An antibody Fv against a helix-turn-helix protein from Holdemania

A glutamate projects from one of the target's helices, just before the chain turns through a glycine into the next. This helix and turn form the heart of the site that the designs address on a DNA-binding helix-turn-helix protein from Holdemania, whose sequence here may be a single domain. All structures and binding effects below, however plausible, are computed and not measured.

Target: MSKEKKDHVDYCLLGQRVRRARMKLNLTQEVLAEKVGVSIPTISHIETGTNKVSLELFVSIANALNVTPDELIMDSVPKLTAFYMKDIREELKDCSPAEYKILTEMLASMKAALRRYPRNNEDE

Starting design: VH: QVQLVQSGSEVKKPGASVTVSCKASGYDFTELIIHWVRQAPGQGLEWIGWIPSKNPKPNYGQKFEDRVSMTRETSISTAYMELRSLRSDDTAVYYCLTKIYEGGRLFEYWGQGTLVTVSS VL: DIQMTQSPSTLSASVGDRVTITCRASQTVDIYVAWYQQKPGKAPNILIYKASNLMNGVPARFSGGGSGTEFTLTISGLQPDDFATYYCQQYYDTPRTFGQGTKVEIK

Predicted structure:
């Protein structure tokens, strides 16, 4: 009986996220390569998923692009919600303690309602 | 305007070490990538390595990897290159330089150069 | 290491001439070639990057071309200020490497 192997990184999707983050900052591959100290082909191959990025280089790229590692690897880690939490954190960062409490209670109520009245969205 | 000002010329004996400094002004130093290039008298240009802005690990040409160290001191906007185990064929002018990309255009700035003379 | 071989090593020309310097890479460098001008006692000055993109402030008489392994720098209508040494450089891979240089001299 063979074991199913599902614990690998999807380097193609990781590469697409690296490319999107780089383009959001208006950086060329040339500039990113210089910021992290690698050749231009190294960046190109990472973005296309041709090369497996080392952990050290992966962290360097995330730092250079000012993103969390989670944002780059989320497709390979099923329980990640860090991307959505970033948007929530930005909305909440100037809230008073009273505002936090109210928003938390409303969020809990909405979540309960969604689970009580599930709806299939055909537009998905 | 961006300026790179290097330390003064040096005379060294074979086997010694030298450190060349490169002080940047007119730009956010934390965004600068510093390259080091040398030129022996009457000779062409030779790339030594670089220290990236967003990764503390420098990248050296294989020829120099065993003998060179590149560092940066952000608090004084200064990059350093140390070359160890000097030989007479290390006699050269050493340059620091940086590249800046703004508005889709490249700007490149060079230090004035530092002459290092290695003689027995 | 990627070797960059320039030709000619020395070029004698007159004001007004069209001169062409070639640079050959030992393997593909795509378009990632820069051209530098250097005058005696001065740091090099970049003229062209990405094989053909003129730096801001560089006169239009300078042009670059090529891709892969063969590159050219052309000066159309040579001026007195253009008598200098010219270097190509690849920045596709590490180490960055320069050509040996081409000295353009007045005839």
């Amino acid at each position: 009986m063979s074991k199913e192997k599902k614990d690998h990184v999807d380097y193609c999707l990781l590469g697409q996220r690296v490319r999107r983050a780089r383009m959001k900052l208006n950086l060329t591959q040339e500039v990113l390569a210089e910021k992290v100290g690698v050749s231009i082909p190294t960046i190109s191959h990472i973005e296309t998923g041709t090369n497996k990025v080392s952990l050290e280089l992966f962290v360097s790229i995330a730092n250079a692009l000012n993103v969390t590692p989670d944002e780059l690897i989320m497709d390979s880690v099923p329980k990640l919600t860090a991307f959505y939490m970033k948007d929530i954190r930005e909305e909440l960062k100037d809230c008073s303690p009273a505002e936090y409490k109210i928003l938390t209670e409303m969020l809990a109520s909405m979540k309960a309602a969604l689970r009580r009245y599930p709806r299939n969205n055909e537009d998905e | 305007q961006v300026q790179l000002v290097q330390s003064g010329s040096e005379v060294k004996k074979p086997g010694a070490s030298v450190t060349v400094s490169c002080k940047a002004s007119g730009y956010d130093f934390t965004e600068l990538i510093i390259h080091w290039v040398r030129q022996a008298p009457g000779q062409g240009l030779e790339w030594i390595g670089w220290i990236p802005s967003k990764n503390p690990k420098p990248n050296y040409g294989q020829k120099f990897e065993d003998r060179v160290s590149m560092t940066r001191e952000t608090s004084i906007s200064t990059a350093y290159m140390e070359l160890r185990s000097l030989r007479s064929d290390d006699t050269a002018v050493y340059y620091c330089l940086t590249k800046i990309y703004e508005g889709g255009r490249l700007f490149e700035y060079w230090g004035q150069g530092t002459l290092v003379t290695v003689s027995s | 290491d990627i070797q960059m071989t320039q030709s000619p090593s020395t070029l004698s020309a007159s004001v007004g001439d069209r001169v062409t310097i070639t640079c050959r890479a030992s393997q593909t460098v795509d378009i990632y070639v820069a051209w530098y001008q250097q005058k005696p006692g001065k740091a090099p000055n970049i003229l062209i990057y990405k094989a053909s993109n003129l730096m801001n402030g560089v006169p239009a008489r300078f042009s670059g071309g090529g891709s892969g392994t063969e590159f050219t720098l052309t000066i159309s209508g040579l001026q007195p200020d253009d008598f200098a040494t010219y270097y190509c450089q690849q920045y596709y891979d590490t180490p960055r490497t320069f050509g040996q240089g081409t000295k353009v001299e007045i005839k």

Numbering is sequential along each chain; binder residues carry VH or VL, and the rest are the target's. Initially, VH Lys99 and VH Glu31 form salt bridges with Glu34 and Lys35, respectively. CDR-H2 covers the turn from Val36 to Val38, while VL tyrosines meet Glu30, Ile40 and Pro41. Each trial is compared with the template, the best design so far.

The first trial combines VH K57H, VH Y101Q and VL Y91Q, and ranks worse. VH Tyr101 and VL Tyr91 both lie against Glu30 in the template, so losing their rings may cost packing, but the variant has no reliable pose to confirm this.

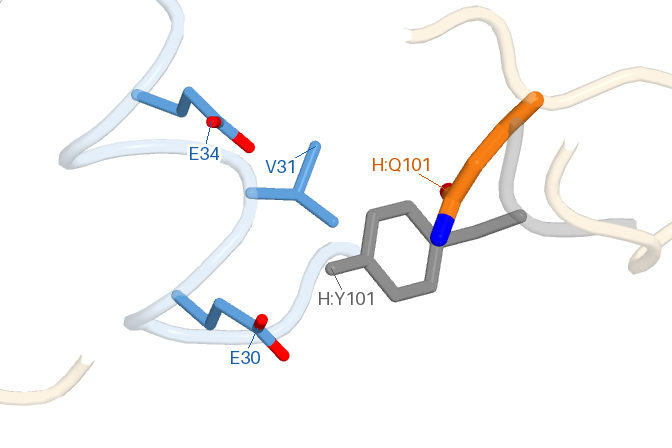
VH Y101Q beside Glu30, Val31 and Glu34, with the old side chain gray, the new one orange and the target's residues blue. These views use one predicted model apiece and draw its polar contacts as dashes; the discussion ignores those that don't recur across predictions.

With VH H35W, VH Y101R and VL Y92R, the design ranks far worse. The swaps add bulk near Glu34 and replace the rings on Val31 and Pro41 with charged chains. No dependable pose emerges, and the cause cannot be isolated.

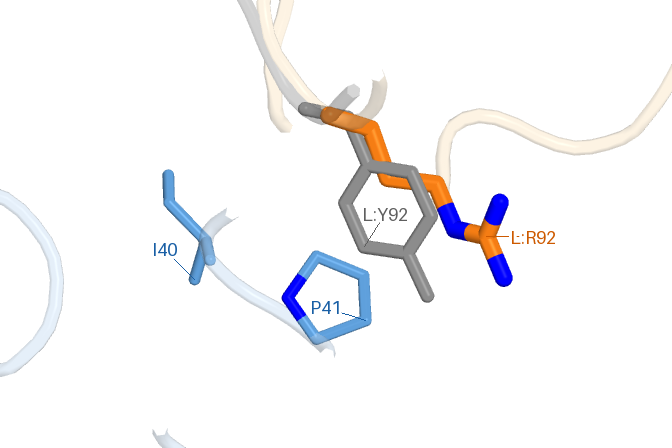
VL Y92R near Ile40 and Pro41, laid onto the template's pose.

VL Y92S alone is predicted to bind worse. This CDR-L3 tyrosine makes a backbone hydrogen bond with Ile40 and rests on Pro41. Serine could keep the bond, so although its pose is uncertain, the missing side-chain bulk is the likelier cost.

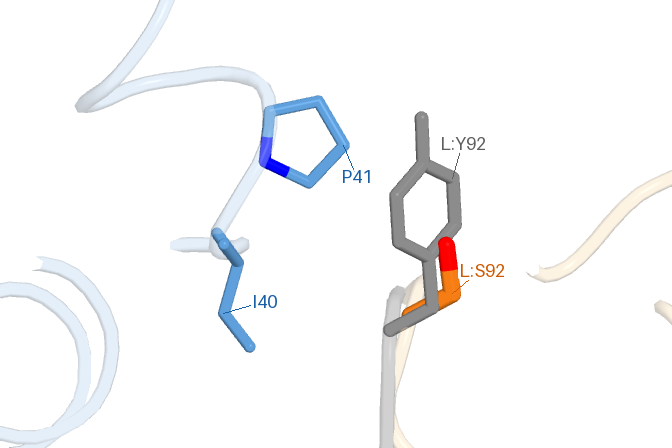
VL Y92S near Ile40 and Pro41, laid onto the template's pose.

Next, VH P52W, VL Y32I and VL Y92T together rank worse. VH Pro52 fits against Val36 and Gly37, where tryptophan may be too large, and the VL swaps remove rings from Ile40 and Pro41. The new contacts cannot be modelled with confidence.

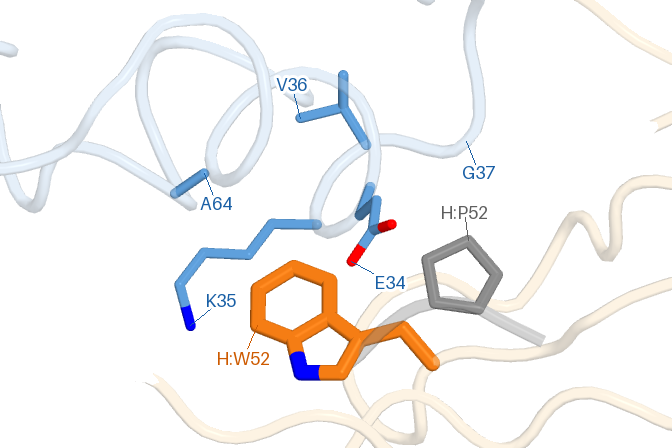
VH P52W near Val36 and Gly37, laid onto the template's pose.

The combination of VH H35K, VH S53E and VL Y91L also ranks worse. The VH swaps put opposite charges near Glu34 and Lys35, which the old residues only graze, while leucine replaces a ring on Glu30. With the pose unsettled, it is unknown whether those charges pair.

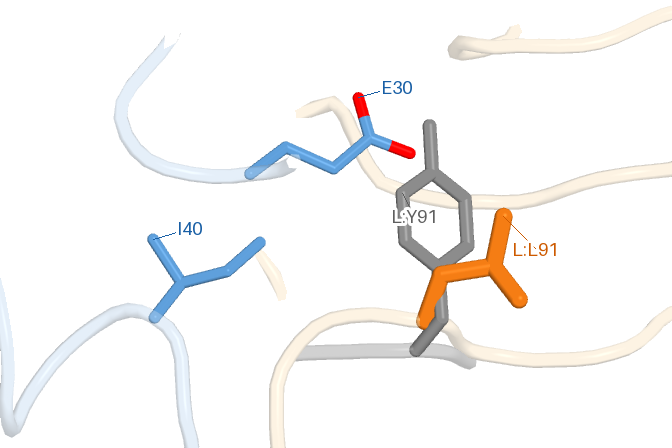
VL Y91L beside Glu30 and Ile40.

VH N55E, VH K57Q and VH Y101L are predicted to bind far worse. VH Asn55 hydrogen-bonds to Ser60 and the backbone of Val36. Glutamate cannot donate such bonds and brings negative charge toward Glu56, a possible explanation in the absence of a trustworthy pose.

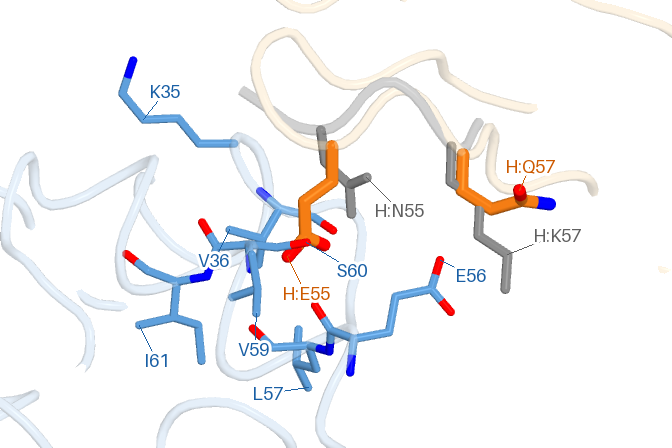
VH N55E and VH K57Q near Val36, Glu56 and Ser60, laid onto the template's pose.

A trial of VH K54Y, VH G103D and VL Y91F ranks better, and all three swaps enter the template. VH Tyr54 keeps the lysine's contacts with Lys35 and Ala64, reaches Asn63 and adds a backbone hydrogen bond to Ser60. VL Phe91 moves from Glu30 to Ile40, a natural partner for a nonpolar ring, and VL Lys50 now meets Glu30. VH Asp103 makes no lasting contact. The credit cannot be divided.

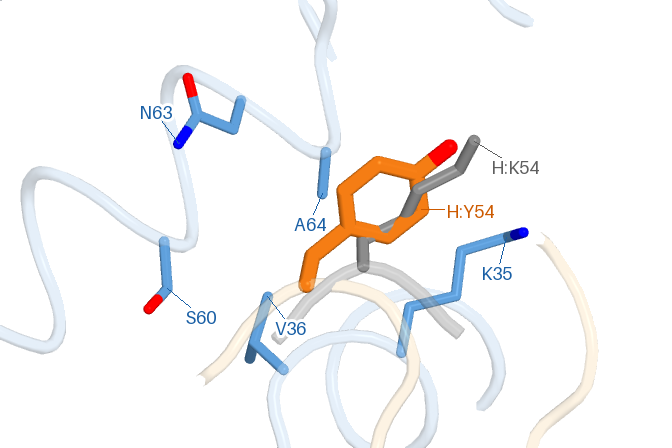
VH K54Y beside Lys35, Ser60, Asn63 and Ala64.

Introducing VH Y54M, VH Y101W and VL R96L makes the design rank worse. The methionine loses Asn63 and Ser60. The tryptophan still covers Val31 but lacks the tyrosine's hydrogen bond to Glu34, and the leucine gives up the arginine's salt bridge to that residue. Leaving Glu34 short of polar partners may contribute.

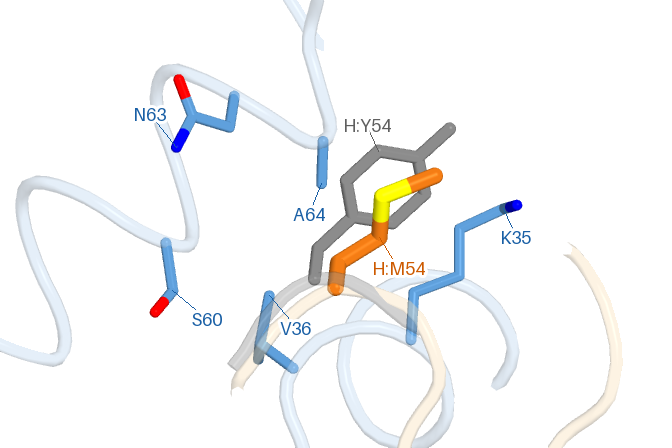
VH Y54M beside Lys35, Ser60, Asn63 and Ala64.

VH N55S, VH Y101K and VL D93E leave the ranking about the same. The serine only brushes the target, and the lysine abandons Val31 and Glu34. Meanwhile, VL Glu93 reaches Pro41 and VL Tyr49 hydrogen-bonds to Glu30 as other VL contacts there fall away, so gains may offset losses.

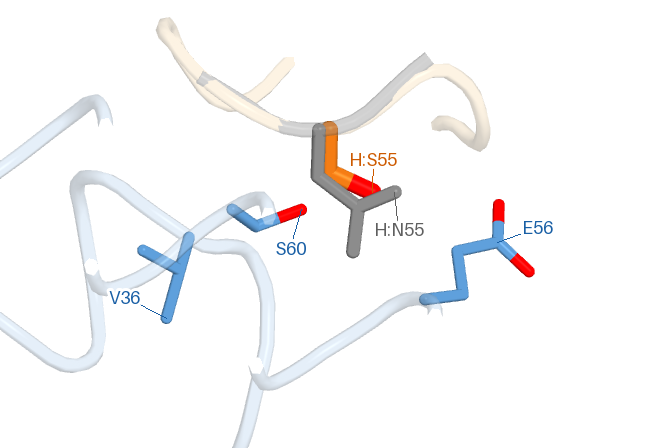
VH N55S beside Val36, Glu56 and Ser60.

On its own, VH N55S again ranks about level with the template. Serine still touches Val36 but loses the hydrogen bond to its backbone and the packing on Ser60. These asparagine contacts appear dispensable.

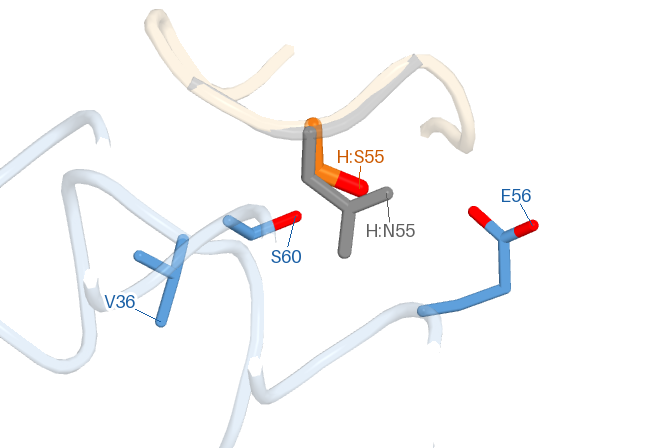
The single swap VH N55S near Val36, Glu56 and Ser60.

The single swap VL Y32R is predicted to bind far worse. The CDR-L1 tyrosine spans Glu30 and Ile40. Arginine might seem suited to the glutamate, yet no convincing pose results, suggesting that a flat ring serves this partly hydrophobic patch better than a flexible charge.

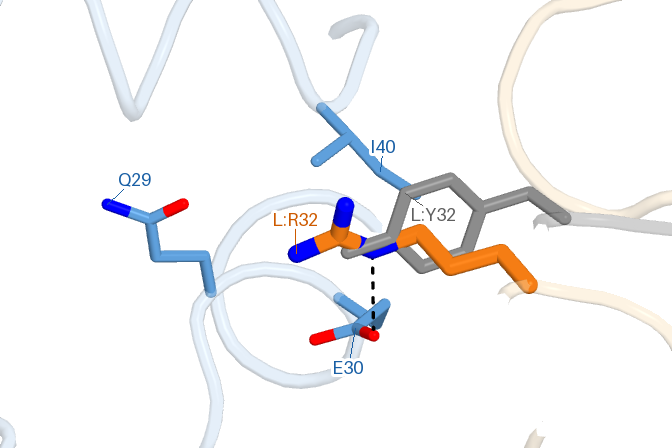
VL Y32R beside Gln29, Glu30 and Ile40.

Combining VH N55S, VL Y32R and VL F91W likewise ranks far worse. Both rings on Ile40 are replaced, and the pose is again unresolved. The arginine could account for this alone, so little is learned about tryptophan.

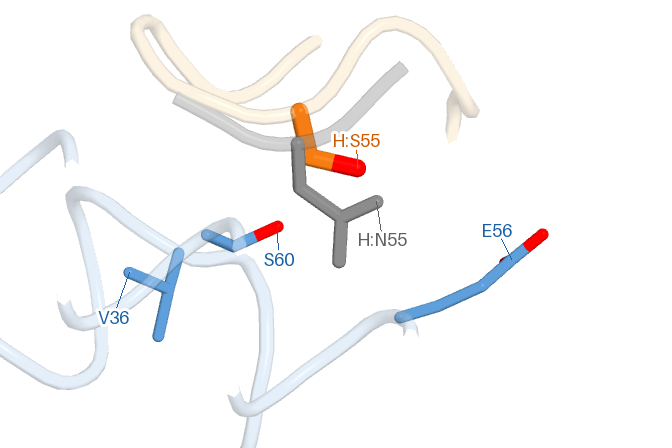
VH N55S, one of the trial's swaps, near Val36, Glu56 and Ser60.

VH I33N, in CDR-H1, ranks better and is carried forward. Isoleucine lies against Glu34 and Lys35, whereas asparagine both packs against Glu34 and hydrogen-bonds to it. VH Lys99 and VH Tyr101 lose their bonds to that glutamate, so the gain plausibly comes from replacing a hydrophobic neighbour of the carboxylate with a compact donor.

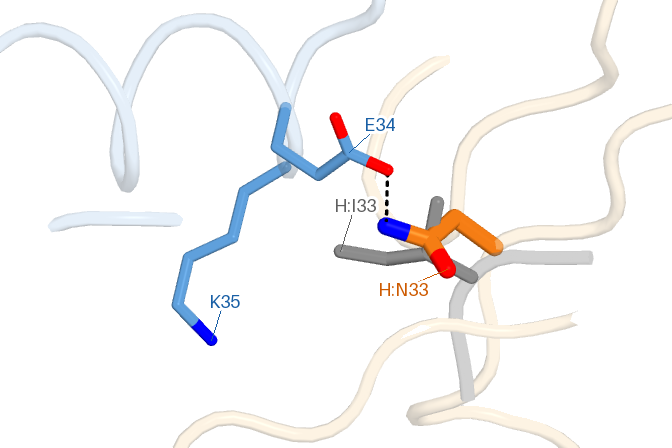
VH I33N beside Glu34 and Lys35.

With VL T94V, predicted binding is essentially unchanged. Threonine skims Ser39, while the similarly sized valine settles against Val38 and Ser39. The added contact brings no evident benefit and is not kept.

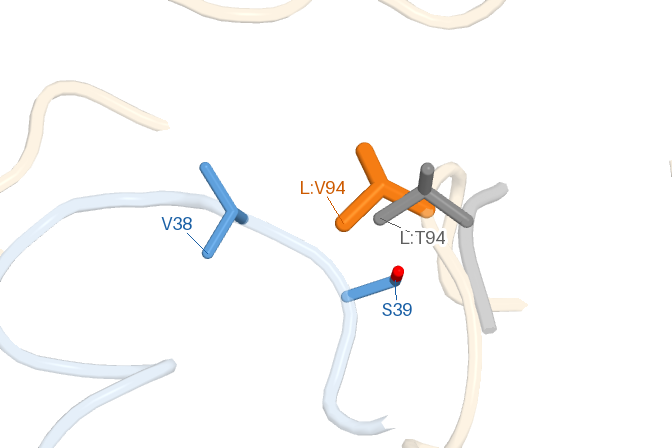
VL T94V beside Val38 and Ser39.

The set VH N55H, VL K50R and VL Y92M ranks worse. The histidine leaves Val36 for Leu57 while still touching Ser60. The arginine preserves a salt bridge to Glu30 and adds a hydrogen bond to Thr28, and the methionine retains the tyrosine's contacts. These changes do not clearly explain the decline.

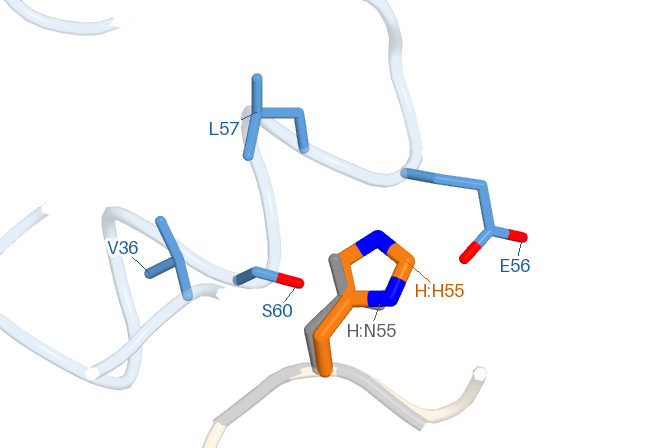
VH N55H beside Val36, Leu57 and Ser60.

Together, VH N33S, VH Y54K and VH K99N are predicted to bind better and form the new template. VH Ser33 hydrogen-bonds to the backbone of Glu34, as VH Trp50 now does, and VH His35 closes against that residue while VL Arg96 loses its salt bridge. VH Asn99, like the lysine before it, hardly reaches Glu34. The restored VH Lys54 gives up Asn63 but keeps the bonds to Lys35 and Ser60. Smaller neighbours may let Glu34 sit more snugly, though no swap is isolated.

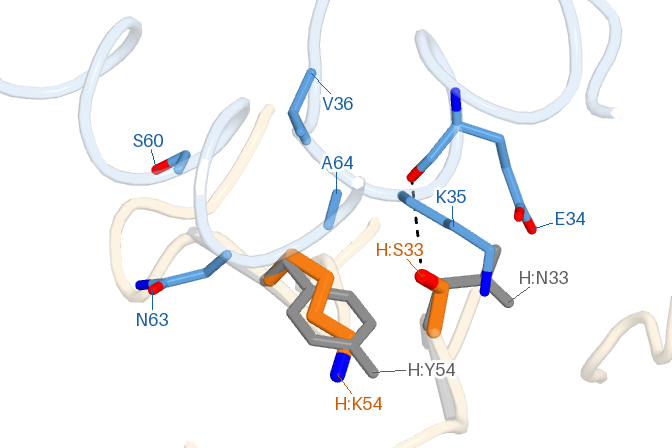
VH Y54K and VH N33S beside Glu34, Lys35, Ser60 and Ala64.

The trial of VH P52D, VH Y101H and VL F91Y ranks far worse. Aspartate puts a charge where proline meets Val36 and Gly37, histidine shrinks the ring on Val31, and tyrosine returns a hydroxyl to the ring now on Glu30 and Ile40. Without a secure pose, any of these could be responsible.

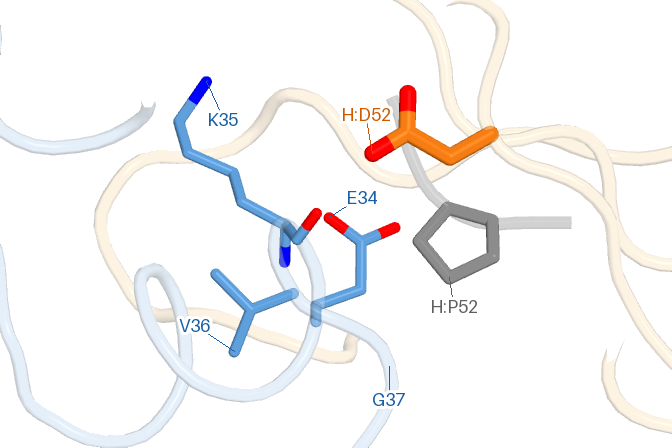
VH P52D near Val36 and Gly37, laid onto the template's pose.

The best design overall is the template formed by VH N33S, VH Y54K and VH K99N. It ranks far better than the start, has a confidently predicted interface, and differs from the start by VH I33S, VH K99N, VH G103D and VL Y91F.

Final design: VH: QVQLVQSGSEVKKPGASVTVSCKASGYDFTELSIHWVRQAPGQGLEWIGWIPSKNPKPNYGQKFEDRVSMTRETSISTAYMELRSLRSDDTAVYYCLTNIYEDGRLFEYWGQGTLVTVSS VL: DIQMTQSPSTLSASVGDRVTITCRASQTVDIYVAWYQQKPGKAPNILIYKASNLMNGVPARFSGGGSGTEFTLTISGLQPDDFATYYCQQFYDTPRTFGQGTKVEIK

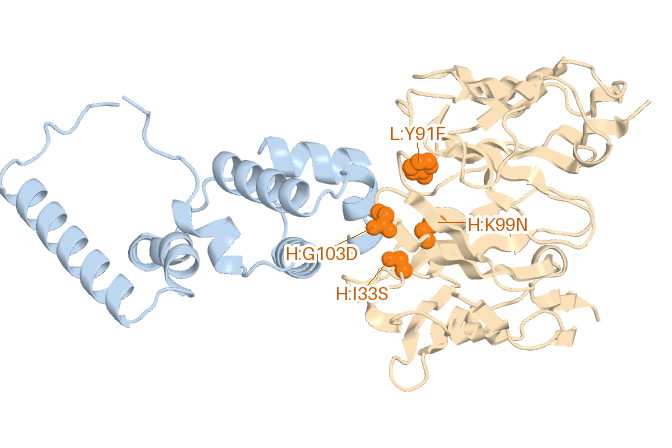
The final complex, with the target pale blue, the binder pale orange and side chains that differ from the start as orange spheres.

The predictions favor surrounding Glu34 with hydrogen-bond donors: a small polar residue at VH position 33, supported by VH His35 and VH Trp50. A salt bridge to Glu34 appears unnecessary, although the best design keeps those from VH Glu31 to Lys35 and from VL Lys50 to Glu30. Along the turn, it retains compact VH Pro52 and backbone bonding from VH position 54, where lysine or tyrosine serves, while VH position 55 accepts asparagine or serine.

Across Glu30, Ile40 and Pro41, the predictions favor aromatic rings at VL positions 32, 91 and 92. The clearest swaps to avoid are arginine at VL position 32 and serine at VL position 92. Bulk or charge at VH position 52 and glutamate at VH position 55 also look unfavorable, but that evidence comes only from combined swaps.